# Shaping a minibinder against the methyltransferase FkbM

A lysine on one strand of the target stood out at this binding site, offering both its charged side chain and its backbone to a loop of the binder. The target was methyltransferase FkbM from Prochlorococcus, possibly a single domain of it, and the binder was a 64-residue miniprotein. All structures and binding effects here were computed and would need confirming by experiment.

Target sequence: MNTYSSLEHYSVLKSLKEKKINFIVDVGANKGQFSLMANYFFPEAKIFAFEPLKQPALTFKNIFLNNKKIELIQFGISSYKAEKTIYETNKNDSSSFLSPNQLNKKYFSIRSKQKYKVPTITLNDWVSDYKIYINKKNSLLKIDVQGFELEVLSGANIVLNKFGYLIVELSSQILYDNQPKAESIIDFLVSNNFYLKKIYNKVFDNSDRLIQADYLFKNEKID

Starting binder: MKGAMAWLLRYFPEADYSDPDEGMTDAERARKKAVNRLIARVILKGEITDFDEFHAQMDYIASM

Folding the sequences together gives this model.
Amino acid sequence: MNTYSSLEHYSVLKSLKEKKINFIVDVGANKGQFSLMANYFFPEAKIFAFEPLKQPALTFKNIFLNNKKIELIQFGISSYKAEKTIYETNKNDSSSFLSPNQLNKKYFSIRSKQKYKVPTITLNDWVSDYKIYINKKNSLLKIDVQGFELEVLSGANIVLNKFGYLIVELSSQILYDNQPKAESIIDFLVSNNFYLKKIYNKVFDNSDRLIQADYLFKNEKID
Amino acid sequence: MKGAMAWLLRYFPEADYSDPDEGMTDAERARKKAVNRLIARVILKGEITDFDEFHAQMDYIASM
Repeated sequence: MNTYSSLEHYSVLKSLKEKKINFIVDVGANKGQFSLMANYFFPEAKIFAFEPLKQPALTFKNIFLNNKKIELIQFGISSYKAEKTIYETNKNDSSSFLSPNQLNKKYFSIRSKQKYKVPTITLNDWVSDYKIYINKKNSLLKIDVQGFELEVLSGANIVLNKFGYLIVELSSQILYDNQPKAESIIDFLVSNNFYLKKIYNKVFDNSDRLIQADYLFKNEKID
Repeated sequence: MKGAMAWLLRYFPEADYSDPDEGMTDAERARKKAVNRLIARVILKGEITDFDEFHAQMDYIASM
């Protein structure tokens, strides 16, 4: 089982090197594993990372302490601003605003440890309230929120068209209570002018059915 | 319908389903290994707590 999702992004990020990505949003940043890899390929890029859990956020901040291009915002990203319950699991990179189910325990040994309230914001409001400038041609949105992808995307519907590339981890099997089908998330992205360029890091069950993968989407309205 | 892969292939026939590491040179494999090891030392092992050392190693890997 792959324990380092950022380590499986090397080749895909290398394939984007010539696109000169200069603006990155890392939703569900955890300890900064994706942001570290992204900084390697795009050392001049501005990175905004969102991670609501205290311990992984502290690790992230320590790694990038003196890098002014890389900022952690200790908020969850949702479809609305709230104090929202997060389910912290035995593996921090599997924590979610959704509770893990029995299939998640079966496939990945994930179980809920504890829950507590964390603040949320939408990407729409974050961009508006903080007057964030996004250069459409050179921008990447990374989403790894363990079943909460549609809520992140719904709260980003205004700003989503400003991103040229999007990477999202999606589960094709339901691993969290109330998780939407991956097809619903993909249909949302297609309706927002994204098309699938690559699927990678595919994980299959014992019957060769897809459990989860990473998806690279391109905004078809941006050269 | 036979699972999500059949759906994806039908819906996105022109997407790339291949292994992204296929065709890597030995030099690129070495770079990938070096980056993966550095990230693992920072994230999982806690071996690099000196920010200046971390950036020096990133600069070295970038120069490979």

That lysine was the target's Lys198. The binder's first helix lay against target Glu183, Ile186 and Leu210, and the following loop ran along target Leu196 to Lys202. Its second and third helices met a patch including target Tyr10, Leu36 and Tyr40. Each trial mutated the template, meaning the best design so far.

## Ala4Ile

The interaction between the target and the Ala4Ile variant was predicted to benefit. In the first helix, alanine had reached only target Leu210, whereas isoleucine also touched Ser172 and Glu183. The larger branched side chain probably filled spare room, outweighing a lost hydrogen bond from binder Tyr11 to target Asp187. This variant became the template.

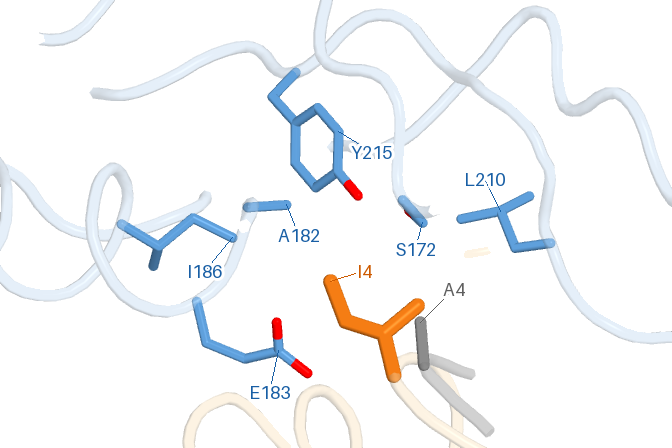
Ala4Ile, with the old side chain in gray, the new one in orange, and target residues including Ser172, Glu183 and Leu210 in blue. The close-ups each come from a single predicted structure, whose polar contacts are dashed; the text follows the consensus of the predictions, so the two can differ.

## Leu38Lys

After Leu38Lys, the binder was predicted to bind more loosely. Neither side chain at this second-helix position held a steady contact with the target. Nearby, binder Asn36 gained hydrogen bonds to target Ser5 and Ser6, but binder Ile39 left target Leu36 and Met37, and binder Val42 also left Leu36. The lysine may have acted indirectly by shifting its helix. Leucine stayed.

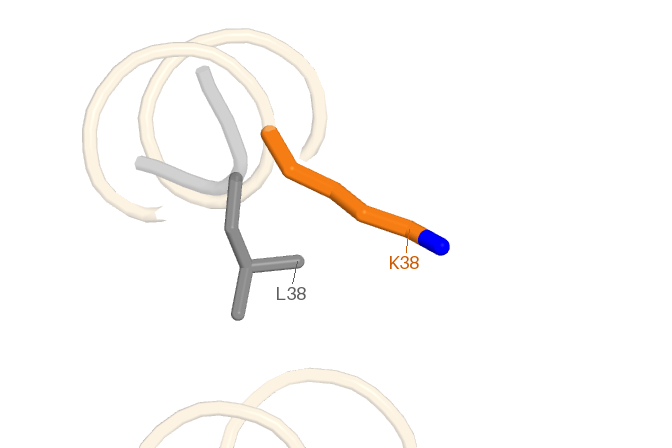
Leu38Lys, with the old binder laid onto the new pose and no target residue near enough to draw.

## Asp16Tyr

The predicted outcome of Asp16Tyr was a loss of binding. This loop aspartate had formed a salt bridge with target Lys198 and backbone hydrogen bonds with Lys197 and Ile199. Tyrosine gave these up, instead lying against Ile199 and Lys202 and taking over contacts from binder Tyr17. The loop appeared to have slipped along the strand, and the mutation was dropped.

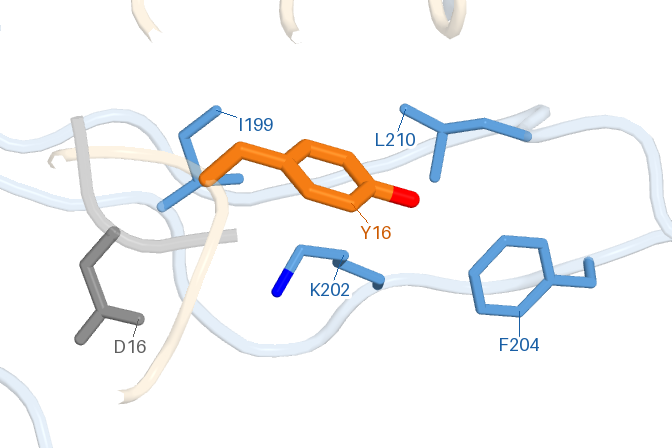
Asp16Tyr near target Ile199 and Lys202, with the old binder laid onto the new pose.

## Ala15Gln

Set against the template, the Ala15Gln variant was a much weaker binder in the prediction. Glutamine kept this loop alanine's contacts with target Leu196 and Lys197 and added a hydrogen bond to the Lys197 backbone. However, binder Asp16 lost its backbone pairing and its packing against target Lys198. The longer side chain probably pried the loop from the strand, so alanine was retained.

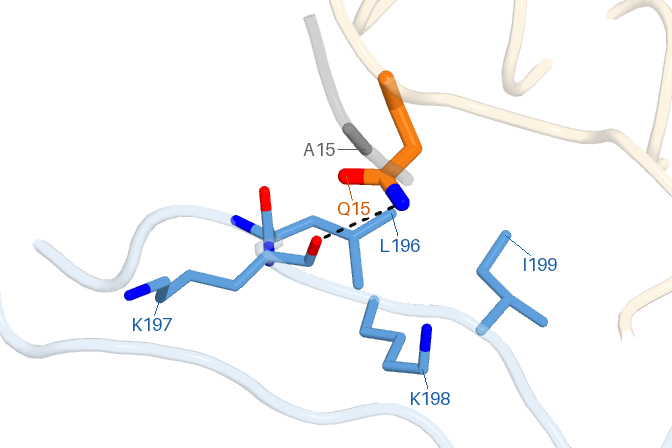
Ala15Gln beside target Leu196, Lys197, Lys198 and Ile199.

## Asp16Glu

The short version for Asp16Glu was worse predicted binding. Glutamate preserved the backbone hydrogen bonds, the packing and the salt bridge to target Lys198, so the contacts did not explain the decline. Its extra methylene may have made the same arrangement costlier to hold. The template kept aspartate.

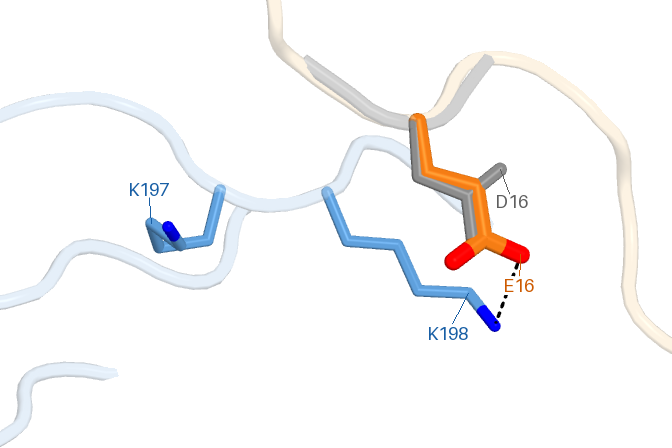
Asp16Glu with target Lys197 and Lys198.

## Leu44Tyr

The Leu44Tyr variant's computed affinity stayed about level with the template's. Leucine, in the second helix, had only grazed target Lys31, while tyrosine rested against it and hydrogen-bonded to Gln33. Such a bond can be worth little when water would serve both partners equally well. The mutation was not adopted.

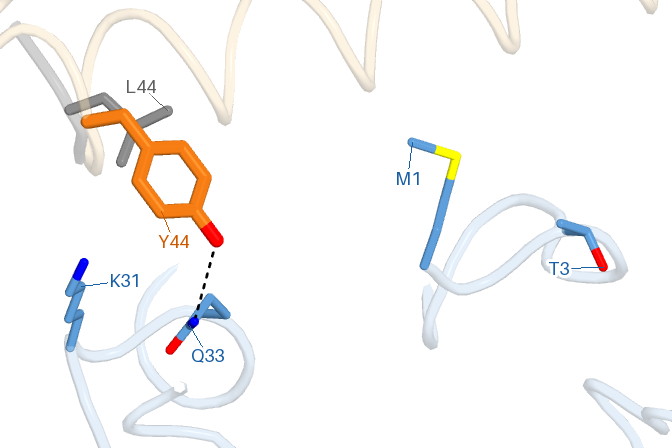
Leu44Tyr near target Lys31 and Gln33.

## Tyr17Ala

The modelled interaction with the target suffered badly in the Tyr17Ala variant. Alanine preserved this loop position's backbone hydrogen bond to target Lys202 but lost the ring's contact with Ile199. Binder Met5 now touched Ile199, evidently without compensating. The aromatic ring seemed important for covering that hydrophobic strand residue, and tyrosine remained.

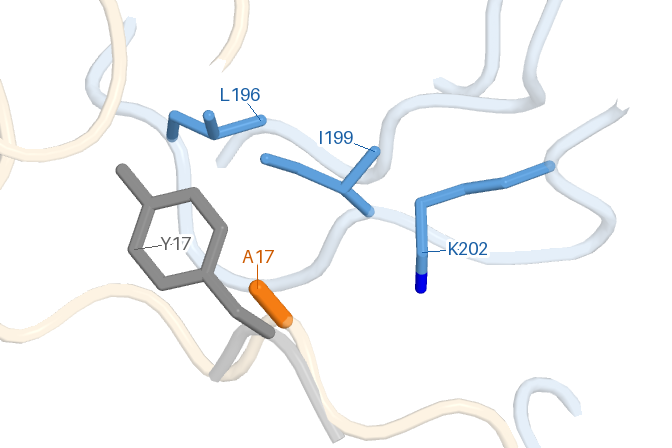
Tyr17Ala with target Leu196, Ile199 and Lys202.

## Ile39Phe

After Ile39Phe, the binder was expected to bind much as before. In the second helix, phenylalanine kept isoleucine's contacts with target Leu36 and Met37 but not Ser6, and binder Phe54 gained one with target Tyr40. The site apparently had room for a ring without rewarding it. The template was unchanged.

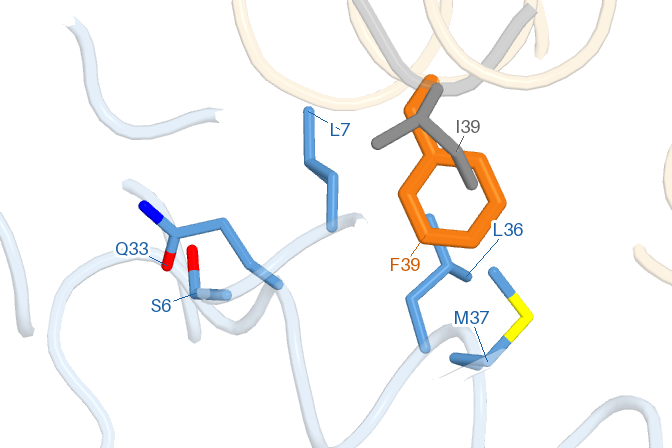
Ile39Phe among target Ser6, Leu36 and Met37.

## Trp7Glu

The computed outcome of Trp7Glu was a large loss of binding. Tryptophan, in the first helix, had rested on target Glu183 and Ile186. With glutamate, the binder could not be placed reliably, so no new contacts could be read. Removing a broad ring and putting negative charge beside Glu183 were both plausible causes. Tryptophan was kept.

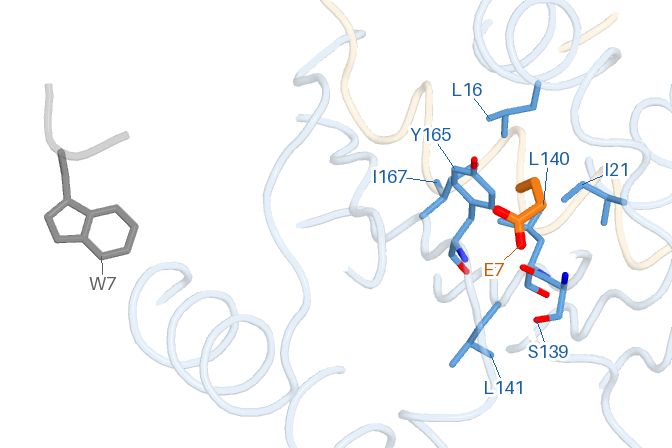
The Trp7Glu variant laid onto the earlier design's pose, with target residues including Leu16, Ile21, Leu141 and Tyr165.

## Phe12Trp

Compared with the template, the Phe12Trp variant was predicted to be a weaker binder. Both rings, just past the first helix, touched target Ile186, Val190, Tyr195 and Leu196, so the contacts offered no clear explanation. This hydrophobic patch may already have been well filled by phenylalanine, which stayed.

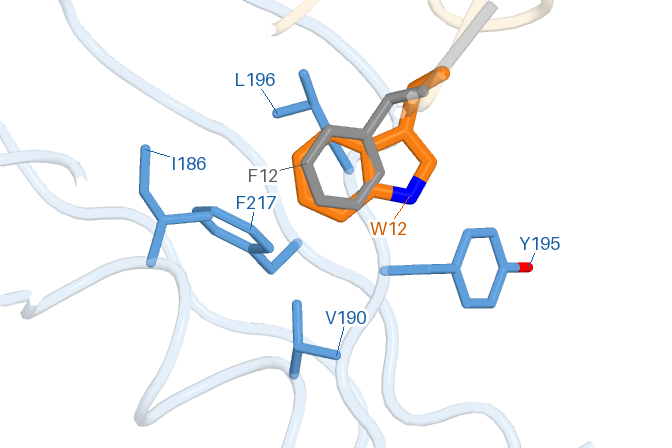
Phe12Trp among target Ile186, Val190, Tyr195, Leu196 and Phe217.

## Leu8Arg

For Leu8Arg, the prediction in brief was poorer binding. Like leucine, arginine leaned from the first helix onto target Tyr215, and it added hydrogen bonds to that residue and Ser172. Binder Trp7 and Tyr11 also gained hydrogen bonds, but binder Ile4 lost its hold on target Ser172, Glu183 and Leu210. The polar gains probably could not repay the lost packing and the cost of partly burying a charge. Leucine was retained.

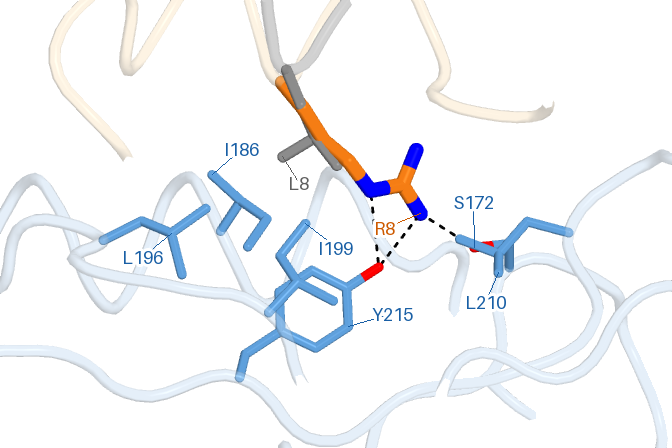
Leu8Arg with target Ser172, Leu210 and Tyr215.

## Trp7Tyr

The Trp7Tyr variant's predicted affinity sank far below the template's. As with glutamate, no dependable binding arrangement emerged. Since tyrosine is neutral and aromatic, charge repulsion could not account for both results. The size and shape of tryptophan's ring against target Glu183 and Ile186 seemed the likelier requirement, and it stayed.

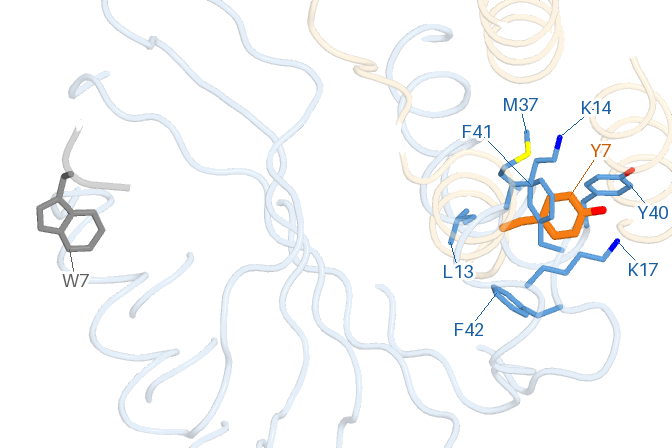
The Trp7Tyr variant laid onto the earlier design's pose, with target residues including Leu13, Met37, Tyr40 and Phe41.

## Asp16His

The interaction between the target and the Asp16His variant was expected to suffer. Histidine maintained the backbone pairing and still lay against target Lys198, but the salt bridge disappeared. A largely neutral ring was presumably a poorer partner for lysine than aspartate's carboxylate. The mutation was set aside.

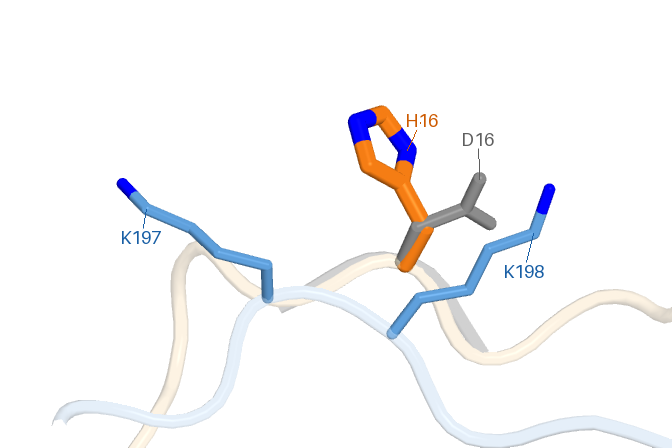
Asp16His beside target Lys197 and Lys198.

## Asp16Gly

After Asp16Gly, the binder was predicted to bind far more loosely. The backbone hydrogen bonds survived, but both the salt bridge and the packing against target Lys198 vanished. Glycine may also have made the loop floppier. Aspartate remained, and the substitutions here together suggested that its charge and its short reach both mattered.

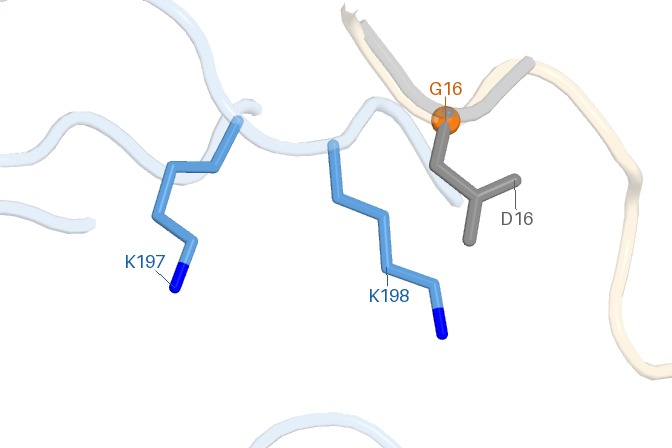
Asp16Gly next to target Lys197 and Lys198.

## Ile39Glu

The predicted outcome of Ile39Glu was no real change in binding. Glutamate left target Leu36 and Met37, hydrogen-bonded to Ser6 and touched Gln33, while binder Val35 and Phe54 picked up Met37. Having accepted both a ring and an acid, this position looked tolerant, perhaps because neighbors could cover for it. Isoleucine stayed.

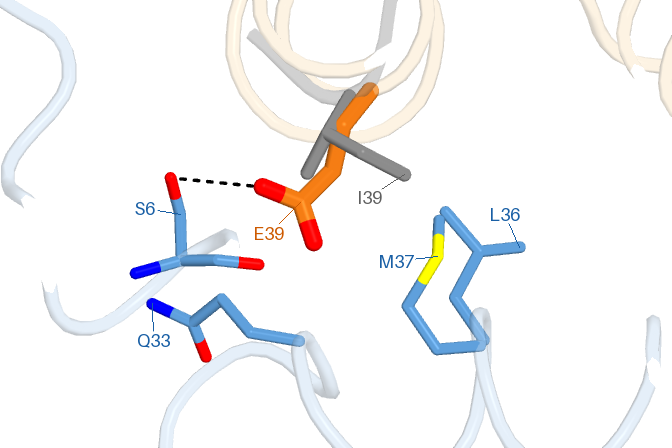
Ile39Glu among target Ser6, Gln33, Leu36 and Met37.

## Arg31Glu

Set against the template, the Arg31Glu variant was modelled as a stronger binder. Arginine, in the second helix, had made no lasting target contact. Glutamate formed a salt bridge with target Lys14 and both touched and hydrogen-bonded to Tyr10 and Tyr40. Reversing the charge probably suited this cluster of a positive residue and hydroxyl donors. Binder Met24 also reached target Tyr10, although the second helix drew away from target Leu7. This variant became the template.

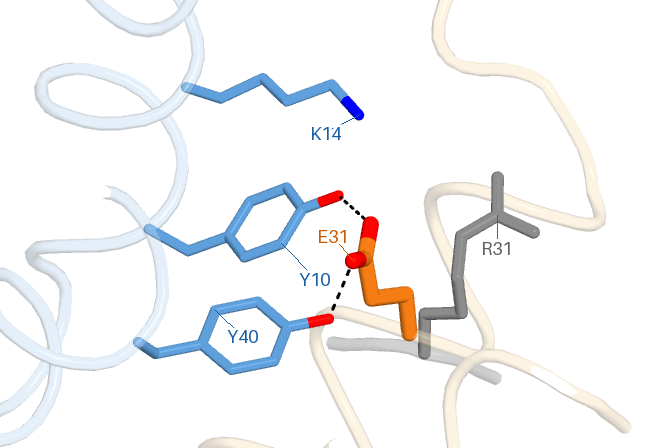
Arg31Glu with target Tyr10, Lys14 and Tyr40, the old binder laid onto the new pose.

## Lys2Arg

In short, Lys2Arg was predicted to give better binding. Lysine, near the binder's N-terminus, had hydrogen-bonded to the backbone of target Ser207 and touched Arg209. Arginine lost those contacts yet remained near the like charge of Arg209, while the distant binder Ile43 gained a contact with target Gly32. The contacts did not readily explain the improvement. The mutation was carried into the template.

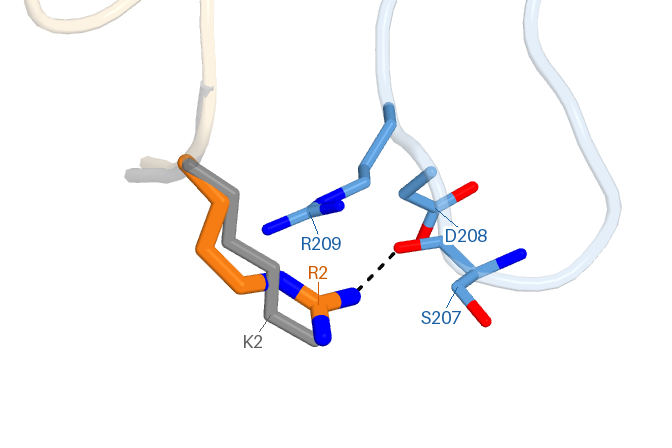
Lys2Arg near target Ser207, Asp208 and Arg209.

## Val42Glu

The Val42Glu variant's computed affinity fell below the template's. Valine, in the second helix, had touched target Leu36 and Ile63, but glutamate kept only Leu36, and binder Ile48 also lost Ile63. New polar contacts, including a salt bridge from binder Glu47 to target Lys31, did not compensate. A carboxylate presumably suited this hydrophobic spot poorly, and valine was kept.

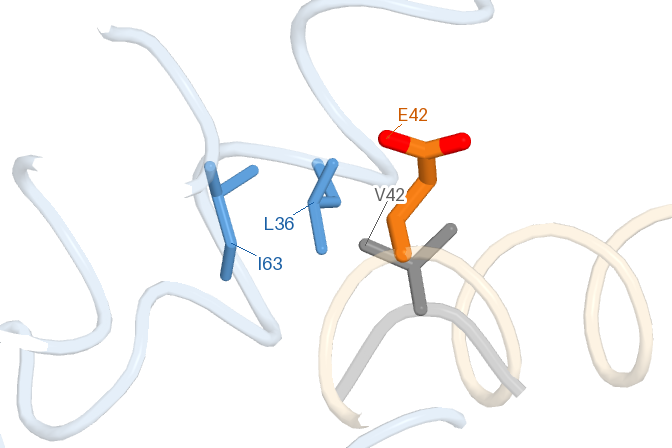
Val42Glu with target Leu36 and Ile63.

## The resulting design

The best design combined Ala4Ile, Arg31Glu and Lys2Arg. It was predicted to bind far better than the starting binder, with a confidently modelled interface.

Final binder: MRGIMAWLLRYFPEADYSDPDEGMTDAERAEKKAVNRLIARVILKGEITDFDEFHAQMDYIASM

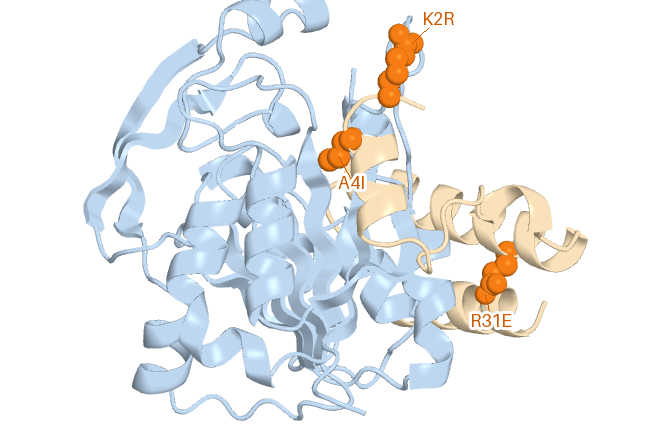
The whole final complex, with the target pale blue, the binder pale orange and the side chains that differ from the start as orange spheres.

## What this target wants from a binder

In and just beyond the binder's first helix, the predictions favored well-fitted hydrophobic side chains: Ile4 against target Leu210, Trp7 against Glu183 and Ile186, Leu8 against Tyr215, and Phe12 in the patch around Val190. Along the target's strand, they favored a small residue at binder position 15, aspartate at 16 facing target Lys198, and tyrosine at 17 covering target Ile199.

In the second helix, the predictions favored glutamate at position 31, facing target Lys14, Tyr10 and Tyr40, and a nonpolar residue at 42 against target Leu36 and Ile63. Binder positions 39 and 44 tolerated the changes tried, and arginine was preferred at 2 for unclear reasons.

The predictions argued against replacing binder Trp7, Asp16 or Tyr17, enlarging Phe12 or Ala15, and putting charge in place of Leu8, Leu38 or Val42. They also warned against adding hydrogen bonds at the expense of existing packing or backbone pairing.